The target is the YkuI C-terminal domain-containing protein from Halalkalibacter wakoensis.

Target sequence: MESQFTLTNELTTQLKQTMKTISPDDTFDEMIRKVATDCDRYAFRIYVCDAEGFQQSSNAEKSQDNKWVLIEEGRFKNWSWRPYFLENIVRMNIEKRGFLSDLYTDIERDERIRTYSYPITDNLFLFLDIPYNYLFEQEGLL

Starting nanobody, numbered sequentially along the chain: DVQLVESGGGLVQPGGSLRLSCAASESIISSPFMAWYRQGPGEQRELVAVILRSGNTFYADSVKGRFTISRDNAKNMVYLLMSNLRPEDTAVYYCNRLSQDPWGQGTQVTVSS

Structure prediction before any mutation:
């Protein structure tokens, strides 16, 4: 299995398609609901931040019941302290494409995750947090 | 008032060097990023180099190995050392935070024989 390369390509393809369904009139919370639907098999947490790391949306989070809920409490918090966060924003601004991080520890879950980052505009970015065990379970999702 | 002042541009021959300077207000230079952009004739402004608050640097492929971004926080200065300049580097150069208003006046770099 070509784990990280394959996952990056799948996410890029899916998000390009999903972005075509986003209206200029959609709020960020409406956007992340659509992303949650289309990326259900990949992610457990989805949010939008600006280039300085200030969150512009609620968190869409997948519960133990596999249902997505919006949690507004994350809104306006700054996430620039997270590993890979600022570096991937810079890479997206230079290369105009999405980037998947290496594994790092998520403080909220106290477990290893990866984050896929995707450019919406030059100053707005979509983030998808992906469980560490996704790549071990790739075949089970087929 | 004035929060970003670029300087150090000029006319230089191909293969030459220039050092651009940016005086930035304390509020701007405290940003997680400081960057240099450039805009050639009839082109959109493009990102050239970025320096993070940690000191890490990133470059557009077109300038890798030729340009060096640096900062002096004590002086509220950001620099761009440009080496081995080419005619396609001709542009107005701007410094700023990442993709945010306001912009300075920029400094013109012209690479020509």
């Amino acid at each position: 299995m070509e784990s990280q390369f394959t996952l990056t390509n799948e996410l890029t393809t899916q998000l390009k398609q999903t972005m075509k369904t986003i209206s200029p009139d959609d709020t960020f919370d409406e956007m992340i609901r659509k992303v949650a639907t289309d990326c259900d098999r990949y992610a457990f947490r989805i949010y939008v931040c600006d280039a300085e790391g200030f969150q512009q949306s609620s968190n869409a989070e997948k519960s133990q019941d596999n249902k997505w809920v919006l949690i507004e409490e994350g809104r306006f918090k700054n996430w620039s302290w997270r590993p890979y966060f600022l570096e991937n924003i810079v890479r997206m601004n230079i290369e105009k494409r999405g980037f998947l991080s290496d594994l790092y520890t998520d403080i909220e879950r106290d477990e290893r995750i990866r984050t896929y980052s995707y450019p919406i505009t030059d100053n707005l970015f979509l983030f998808l947090d992906i469980p560490y065990n996704y790549l071990f379970e790739q075949e089970g999702l087929l | 008032d004035v929060q970003l002042v670029e300087s150090g541009g000029g006319l230089v021959q191909p293969g030459g060097s220039l050092r651009l300077s940016c005086a930035a207000s304390e509020s701007i230079i405290s940003s997680p990023f400081m960057a240099w952009y450039r805009q050639g004739p009839g082109e959109q402004r493009e990102l050239v180099a970025v320096i993070l608050r940690s000191g890490n640097t990133f470059y557009a492929d077109s300038v890798k190995g030729r340009f060096t971004i640096s900062r002096d926080n004590a002086k509220n200065m950001v620099y761009l050392l440009m080496s081995n300049l080419r005619p396609e580097d001709t542009a107005v150069y701007y410094c700023n935070r990442l993709s945010q208003d306001p912009w300075g006046q920029g400094t013109q770099v012209t690479v020509s024989s």

The structures here are computed, so every effect on binding is a prediction, not a measurement.

## Variant 1: positions 32 and 58

What is the likely effect of proline 32 to isoleucine with phenylalanine 58 to leucine? In the starting nanobody, the first template, Pro32 in CDR1 rests against target Glu52 and Leu86, and Phe58 in CDR2 against target Glu87 and Val90.

Likely a large loss in binding. No reliable complex emerges, so contacts cannot explain why these nonpolar swaps fail together. The template stays.

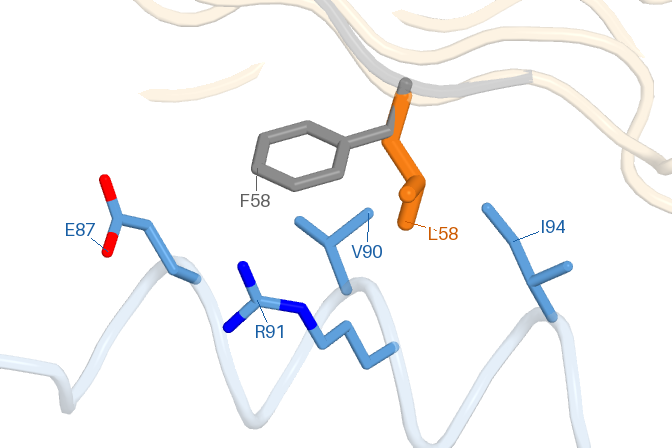
Phenylalanine 58 to leucine, overlaid on the template's pose near target Glu87, Val90, Arg91 and Ile94, with the old side chain gray, the new orange and target residues blue. Each close-up shows one of several predicted models, with close polar atoms joined by dashes; only those that persist from model to model count as bonds in the text.

## Variant 2: CDR1 and position 99

What happens to binding with isoleucine 29 to phenylalanine, serine 31 to isoleucine, proline 32 to isoleucine and serine 99 to asparagine? Ile29 has no lasting contact. Ser31 hydrogen-bonds to target Glu52, Pro32 meets Glu52 and Leu86, and Ser99 in CDR3 hydrogen-bonds to target Asn93.

Predicted binding increases, and all four swaps enter the template. Ile32 keeps proline's partners, Phe29 and Ile31 make no lasting contact, and Asn99 brushes target Asp122 and Asn123. Both serine hydrogen bonds appear dispensable, but the contacts do not explain the gain.

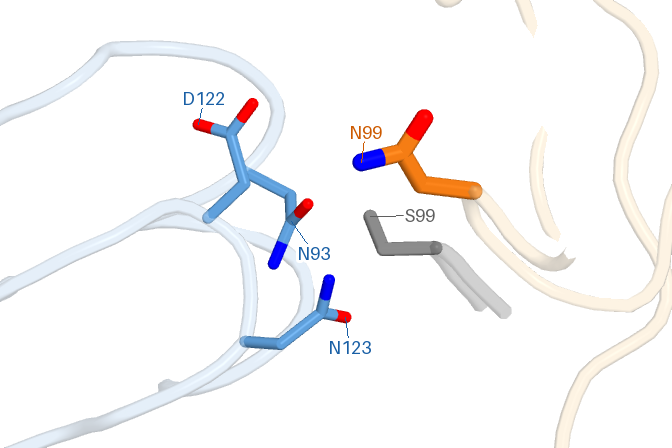
Serine 99 to asparagine, with target Asn93, Asp122 and Asn123.

## Variant 3: all three CDRs

Is the nanobody tighter or looser with isoleucine 32 to tyrosine, phenylalanine 33 to tryptophan, leucine 52 to tryptophan and glutamine 100 to histidine? Ile32 meets target Glu52 and Leu86, while Phe33 covers Ala51, Leu86, Ile89 and Val90. The binder's Leu52 grazes target Leu86, Glu87 and Val90, and Gln100 grazes Asn123.

Much looser, by prediction, with no dependable pose. Several larger rings may crowd the nonpolar patch around target Leu86.

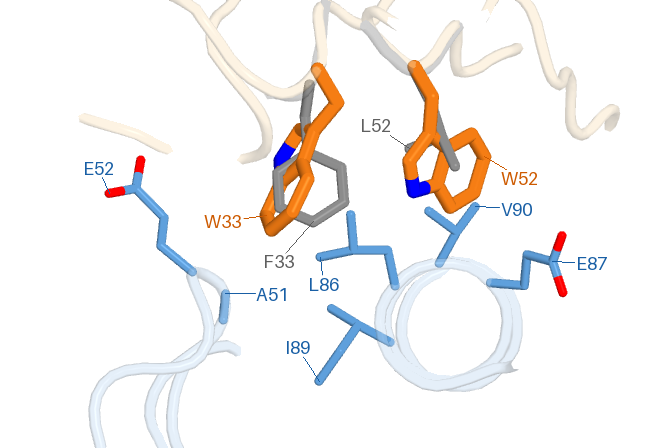
Phenylalanine 33 and leucine 52 to tryptophan, overlaid on the template's pose near target Ala51, Glu52, Leu86, Glu87, Ile89 and Val90.

## Variant 4: positions 58 and 98

Does phenylalanine 58 to histidine with leucine 98 to proline reduce affinity? Phe58 lies against target Glu87 and Val90, and Leu98 in CDR3 against target Asn93.

Yes, predicted affinity falls sharply, and the placement becomes uncertain. Histidine brings polarity beside target Val90, while proline constrains the CDR3 backbone. Either could be responsible.

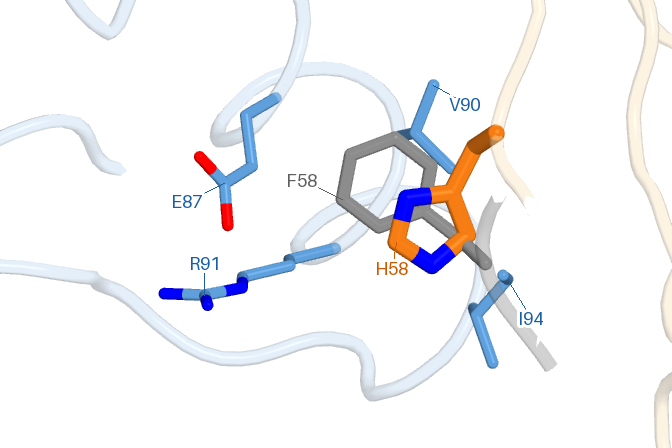
Phenylalanine 58 to histidine, with target Glu87, Val90, Arg91 and Ile94.

## Variant 5: positions 32 and 97

What is the likely effect of isoleucine 32 to valine with arginine 97 to leucine? Ile32 touches target Glu52 and Leu86, and Arg97 in CDR3 just reaches Glu52.

Likely a loss in binding. Val32 keeps only Leu86, and Leu97 has no lasting partner. Valine's shorter reach may matter, though the swaps are not tested separately.

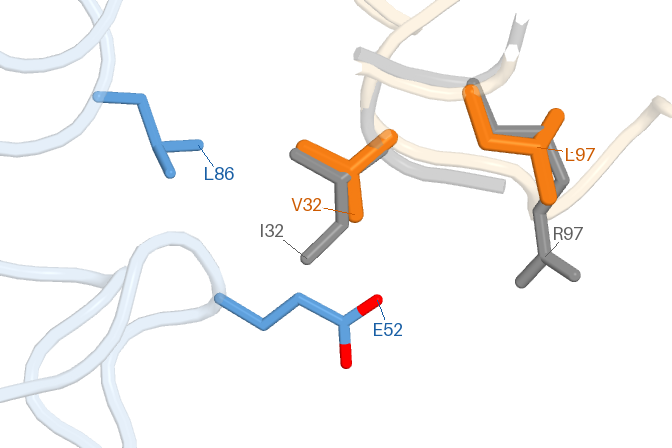
Isoleucine 32 to valine and arginine 97 to leucine, with target Glu52 and Leu86.

## Variant 6: positions 32 and 58

What happens with isoleucine 32 to proline and phenylalanine 58 to tyrosine? Ile32 sits against target Glu52 and Leu86, and Phe58 against Glu87 and Val90.

Predicted binding decreases. Both positions keep their partners, and binder Arg53 gains a hydrogen bond to target Ser80, so the contacts do not explain the decline.

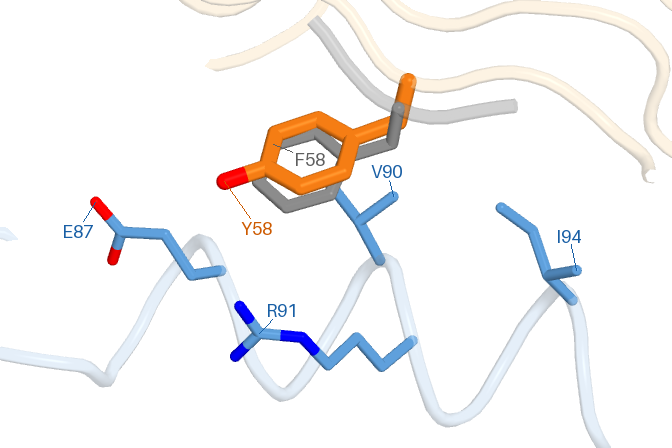
Phenylalanine 58 to tyrosine, with target Glu87, Val90, Arg91 and Ile94.

## Variant 7: positions 97 and 98

Do arginine 97 to glutamate and leucine 98 to phenylalanine make a tighter or looser binder? Arg97 lightly touches target Glu52, and Leu98 leans on target Asn93.

A far looser one is predicted, without a settled pose. Glu97 may repel target Glu52, and a ring may not fit in leucine's place.

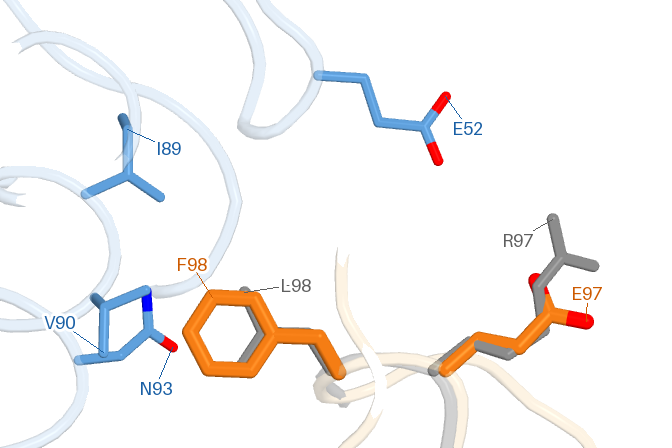
Leucine 98 to phenylalanine and arginine 97 to glutamate, overlaid on the template's pose near target Glu52, Ile89, Val90 and Asn93.

## Variant 8: all three CDRs

Do isoleucine 32 to proline, asparagine 56 to arginine, phenylalanine 58 to tyrosine and aspartate 101 to glutamate reduce affinity? Ile32 meets target Glu52 and Leu86, and Phe58 meets Glu87 and Val90. Asn56 in CDR2 hydrogen-bonds to target Glu87, while Asp101 has no lasting contact.

Yes, modelled affinity decreases. Arg56 forms a salt bridge with Glu87, Glu101 finds no partner, and Pro32, Tyr58 and Arg53 behave as in variant 6. The bridge does not rescue that pair of swaps, perhaps because water competes for surface charges.

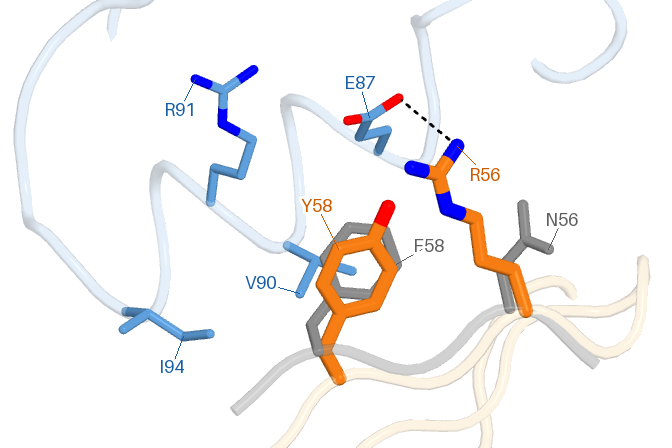
Phenylalanine 58 to tyrosine and asparagine 56 to arginine, with target Glu87, Val90, Arg91 and Ile94.

## Variant 9: position 32 and CDR2

What is the likely effect of isoleucine 32 to glycine, valine 50 to tyrosine, phenylalanine 58 to tyrosine and tyrosine 59 to arginine? Ile32 touches target Glu52 and Leu86. Val50 and Phe58 share target Val90, Phe58 also meets Glu87, and Tyr59 skims Ile94.

Likely a large loss, with no trustworthy complex. Glycine removes the side chain that covers Leu86, and Tyr50 may be too large beside Val90.

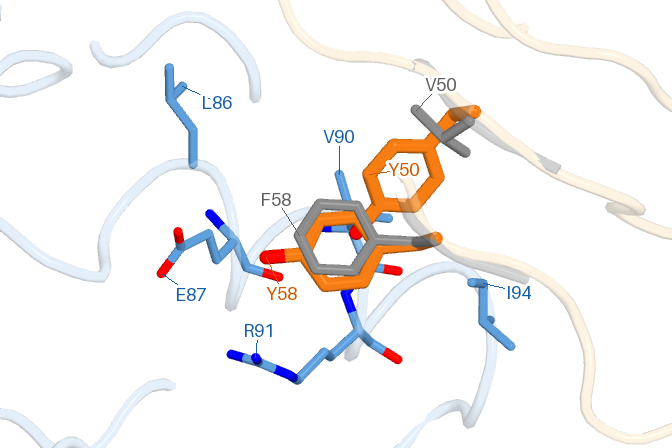
Phenylalanine 58 and valine 50 to tyrosine, overlaid on the template's pose near target Leu86, Glu87, Val90, Arg91 and Ile94.

## Variant 10: positions 52 and 99

What happens with leucine 52 to tyrosine and asparagine 99 to arginine? The binder's Leu52 grazes target Leu86, Glu87 and Val90, and Asn99 brushes Asp122 and Asn123.

Predicted binding drops steeply, and the pose is unresolved. Both replacements are bulkier, so these light contacts may leave little spare room.

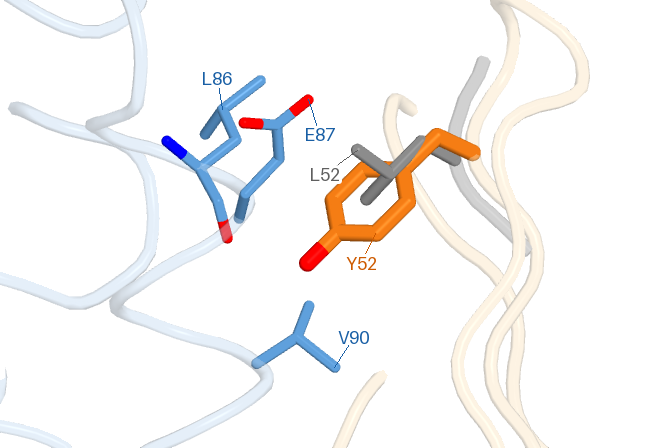
Leucine 52 to tyrosine, overlaid on the template's pose near target Leu86, Glu87 and Val90.

## Variant 11: positions 33 and 58

Is binding tighter or looser with phenylalanine 33 to leucine and phenylalanine 58 to methionine? Phe33 covers target Ala51, Leu86, Ile89 and Val90, while Phe58 meets Glu87 and Val90.

Much looser in the model. Met58 keeps both partners and Ile32 picks up target Ser80, but Leu33 loses Ile89 and only skims the rest. Leucine probably underfills the patch that the ring covers.

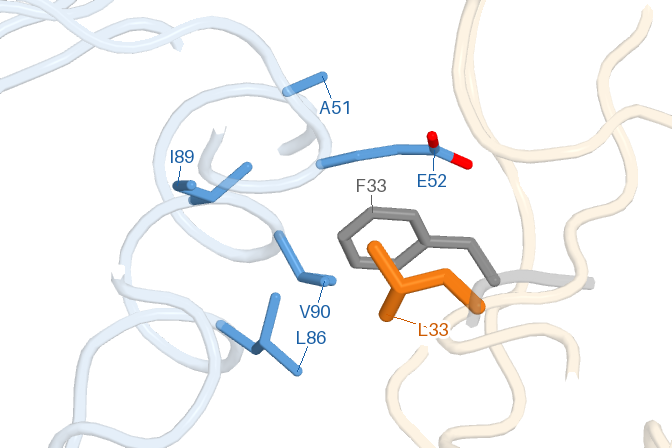
Phenylalanine 33 to leucine, with target Ala51, Glu52, Leu86, Ile89 and Val90.

## Variant 12: positions 58 and 100

Does phenylalanine 58 to leucine with glutamine 100 to lysine reduce affinity? Phe58 rests on target Glu87 and Val90, and Gln100 just reaches Asn123.

No, predicted affinity increases, and both swaps join the template. Leu58 keeps its partners and adds target Arg91, while Lys100 forms a salt bridge with target Glu52. Better fit, charge pairing or both may help. Ile32 and Leu58 also appear together in variant 1, so their effect seems to depend on the surrounding sequence.

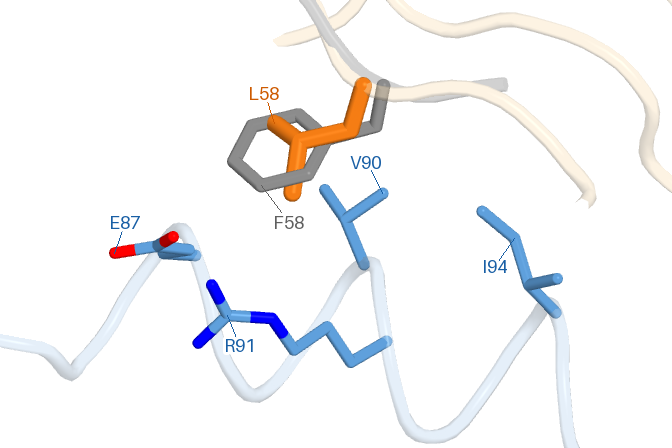
Phenylalanine 58 to leucine, with target Glu87, Val90, Arg91 and Ile94.

## Variant 13: positions 58 and 100

What is the likely effect of leucine 58 to tyrosine with lysine 100 to glutamine? Leu58 touches target Glu87, Val90 and Arg91, and Lys100 pairs with Glu52.

Likely a large loss, with no reliable pose. Glutamine cannot form the salt bridge. This sequence also differs from variant 2 only by the hydroxyl of Tyr58, which suggests that added polarity is unwelcome there.

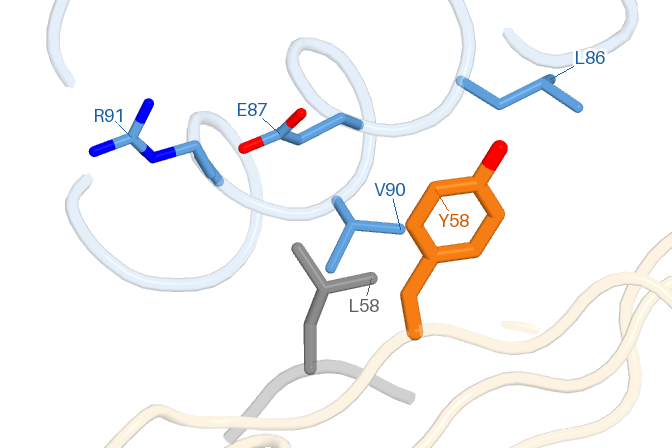
Leucine 58 to tyrosine, with target Leu86, Glu87, Val90 and Arg91.

## Variant 14: positions 33 and 98

What happens with phenylalanine 33 to tryptophan and leucine 98 to asparagine? Phe33 spans target Ala51, Leu86, Ile89 and Val90, and Leu98 rests on Asn93.

Predicted binding falls greatly, leaving the placement in doubt. Tryptophan may overfill the patch, and asparagine gives up leucine's nonpolar surface.

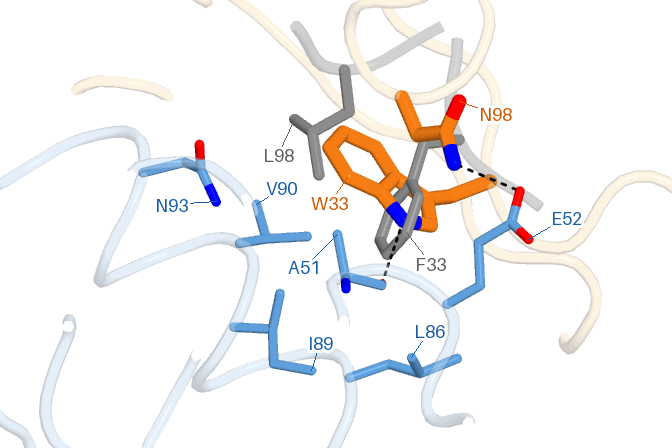
Phenylalanine 33 to tryptophan and leucine 98 to asparagine, with target Ala51, Glu52, Leu86, Ile89, Val90 and Asn93.

## Variant 15: all three CDRs

Is the nanobody tighter or looser with isoleucine 32 to aspartate, tyrosine 59 to tryptophan, leucine 98 to phenylalanine and asparagine 99 to tyrosine? Ile32 meets target Glu52 and Leu86, Tyr59 skims Ile94, and Leu98 meets Asn93. In this template, Asn99 hydrogen-bonds to target Asp122 and, through a backbone bond, to Asn123.

Far looser, by prediction, with no dependable complex. Asp32 would bring negative charge beside Glu52, and the new rings may crowd CDR3.

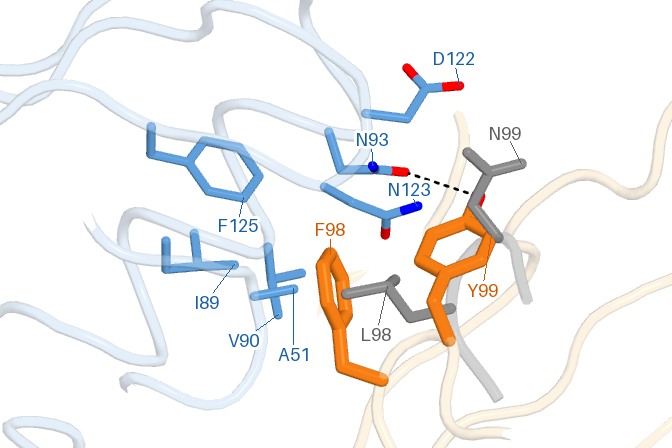
Leucine 98 to phenylalanine and asparagine 99 to tyrosine, with target Ala51, Ile89, Val90, Asn93, Asp122, Asn123 and Phe125.

## Variant 16: positions 56 and 97

Does asparagine 56 to serine with arginine 97 to methionine reduce affinity? Asn56 has no lasting contact in this template, and Arg97 grazes target Glu52.

No, computed affinity increases, and both swaps are kept. Neither new residue holds a steady contact, and framework Asp61 now sits near the like-charged target Glu95. The contacts do not explain the gain, which may come indirectly from loop shape.

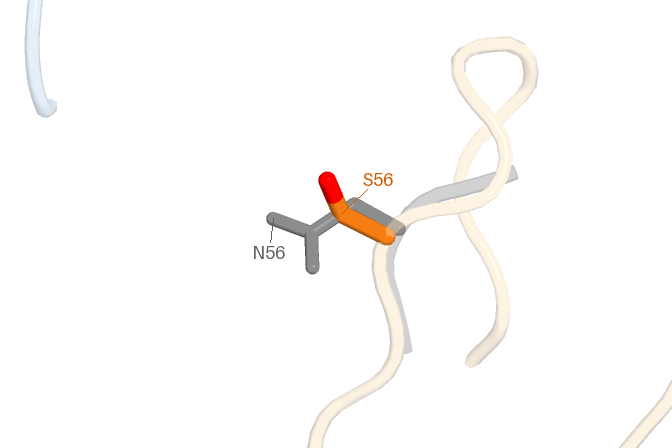
Asparagine 56 to serine, with no target residue near enough to draw.

## Variant 17: all three CDRs

What is the likely effect of isoleucine 32 to valine, phenylalanine 33 to leucine, tyrosine 59 to aspartate and asparagine 99 to glycine? Ile32 meets target Glu52 and Leu86, and Phe33 covers Ala51, Leu86, Ile89 and Val90. Tyr59 skims target Ile94, and Asn99 brushes Asp122 and Asn123.

Likely a large loss, with no settled pose. All four side chains shrink, and Val32 and Leu33 probably give up packing, as in variants 5 and 11.

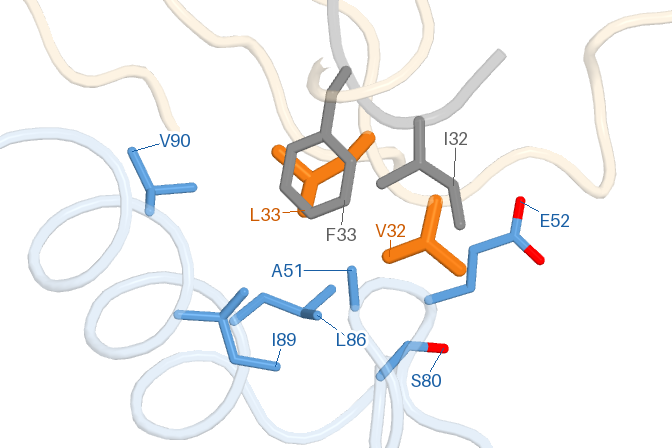
Phenylalanine 33 to leucine and isoleucine 32 to valine, with target Ala51, Glu52, Ser80, Leu86, Ile89 and Val90.

## What the target wants

The best design is variant 16, carrying Phe29, Ile31, Ile32, Ser56, Met97, Leu58, Asn99 and Lys100. It is predicted to bind far better than the starting nanobody, with a confidently modelled interface.

Final sequence: DVQLVESGGGLVQPGGSLRLSCAASESIFSIIFMAWYRQGPGEQRELVAVILRSGSTLYADSVKGRFTISRDNAKNMVYLLMSNLRPEDTAVYYCNMLNKDPWGQGTQVTVSS

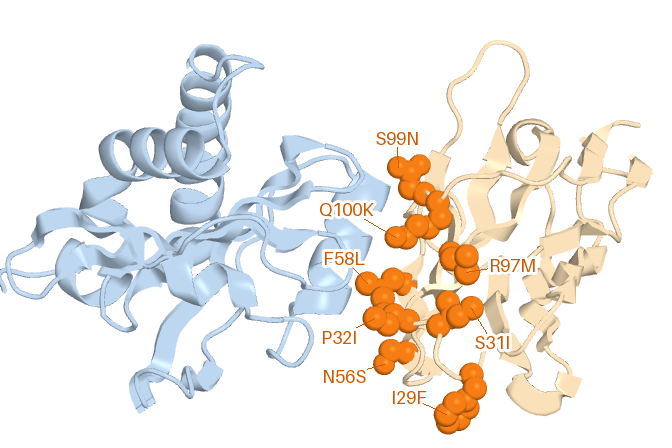
The whole final complex, with the target pale blue, the binder pale orange and side chains that differ from the start as orange spheres.

The predictions favor closely fitted nonpolar side chains along the target's helical stretch from Leu86 to Ile94. The binder's Phe33 covers target Ala51, Leu86, Ile89 and Val90, with Ile32 beside it on Glu52 and Leu86. In CDR2, Val50 meets target Val90, Leu52 meets Leu86 and Glu87, and Leu58 meets Glu87, Val90 and Arg91. Framework Leu47 rests on target Asn93 and Ile94, and Leu98 on Asn93.

Polar contacts look less decisive. Lys100 arrives with a predicted gain, but its salt bridge is not among the final design's contacts, and the bridge from Arg56 rescues nothing.

Because swaps always come in groups, the cautions are inferences. The predictions favor keeping phenylalanine at binder position 33 over leucine or tryptophan, and leucine at 98 over proline, phenylalanine or asparagine. They disfavor large rings at 50 and 52, polar rings at 58, and acidic side chains at 32 or 97 near target Glu52.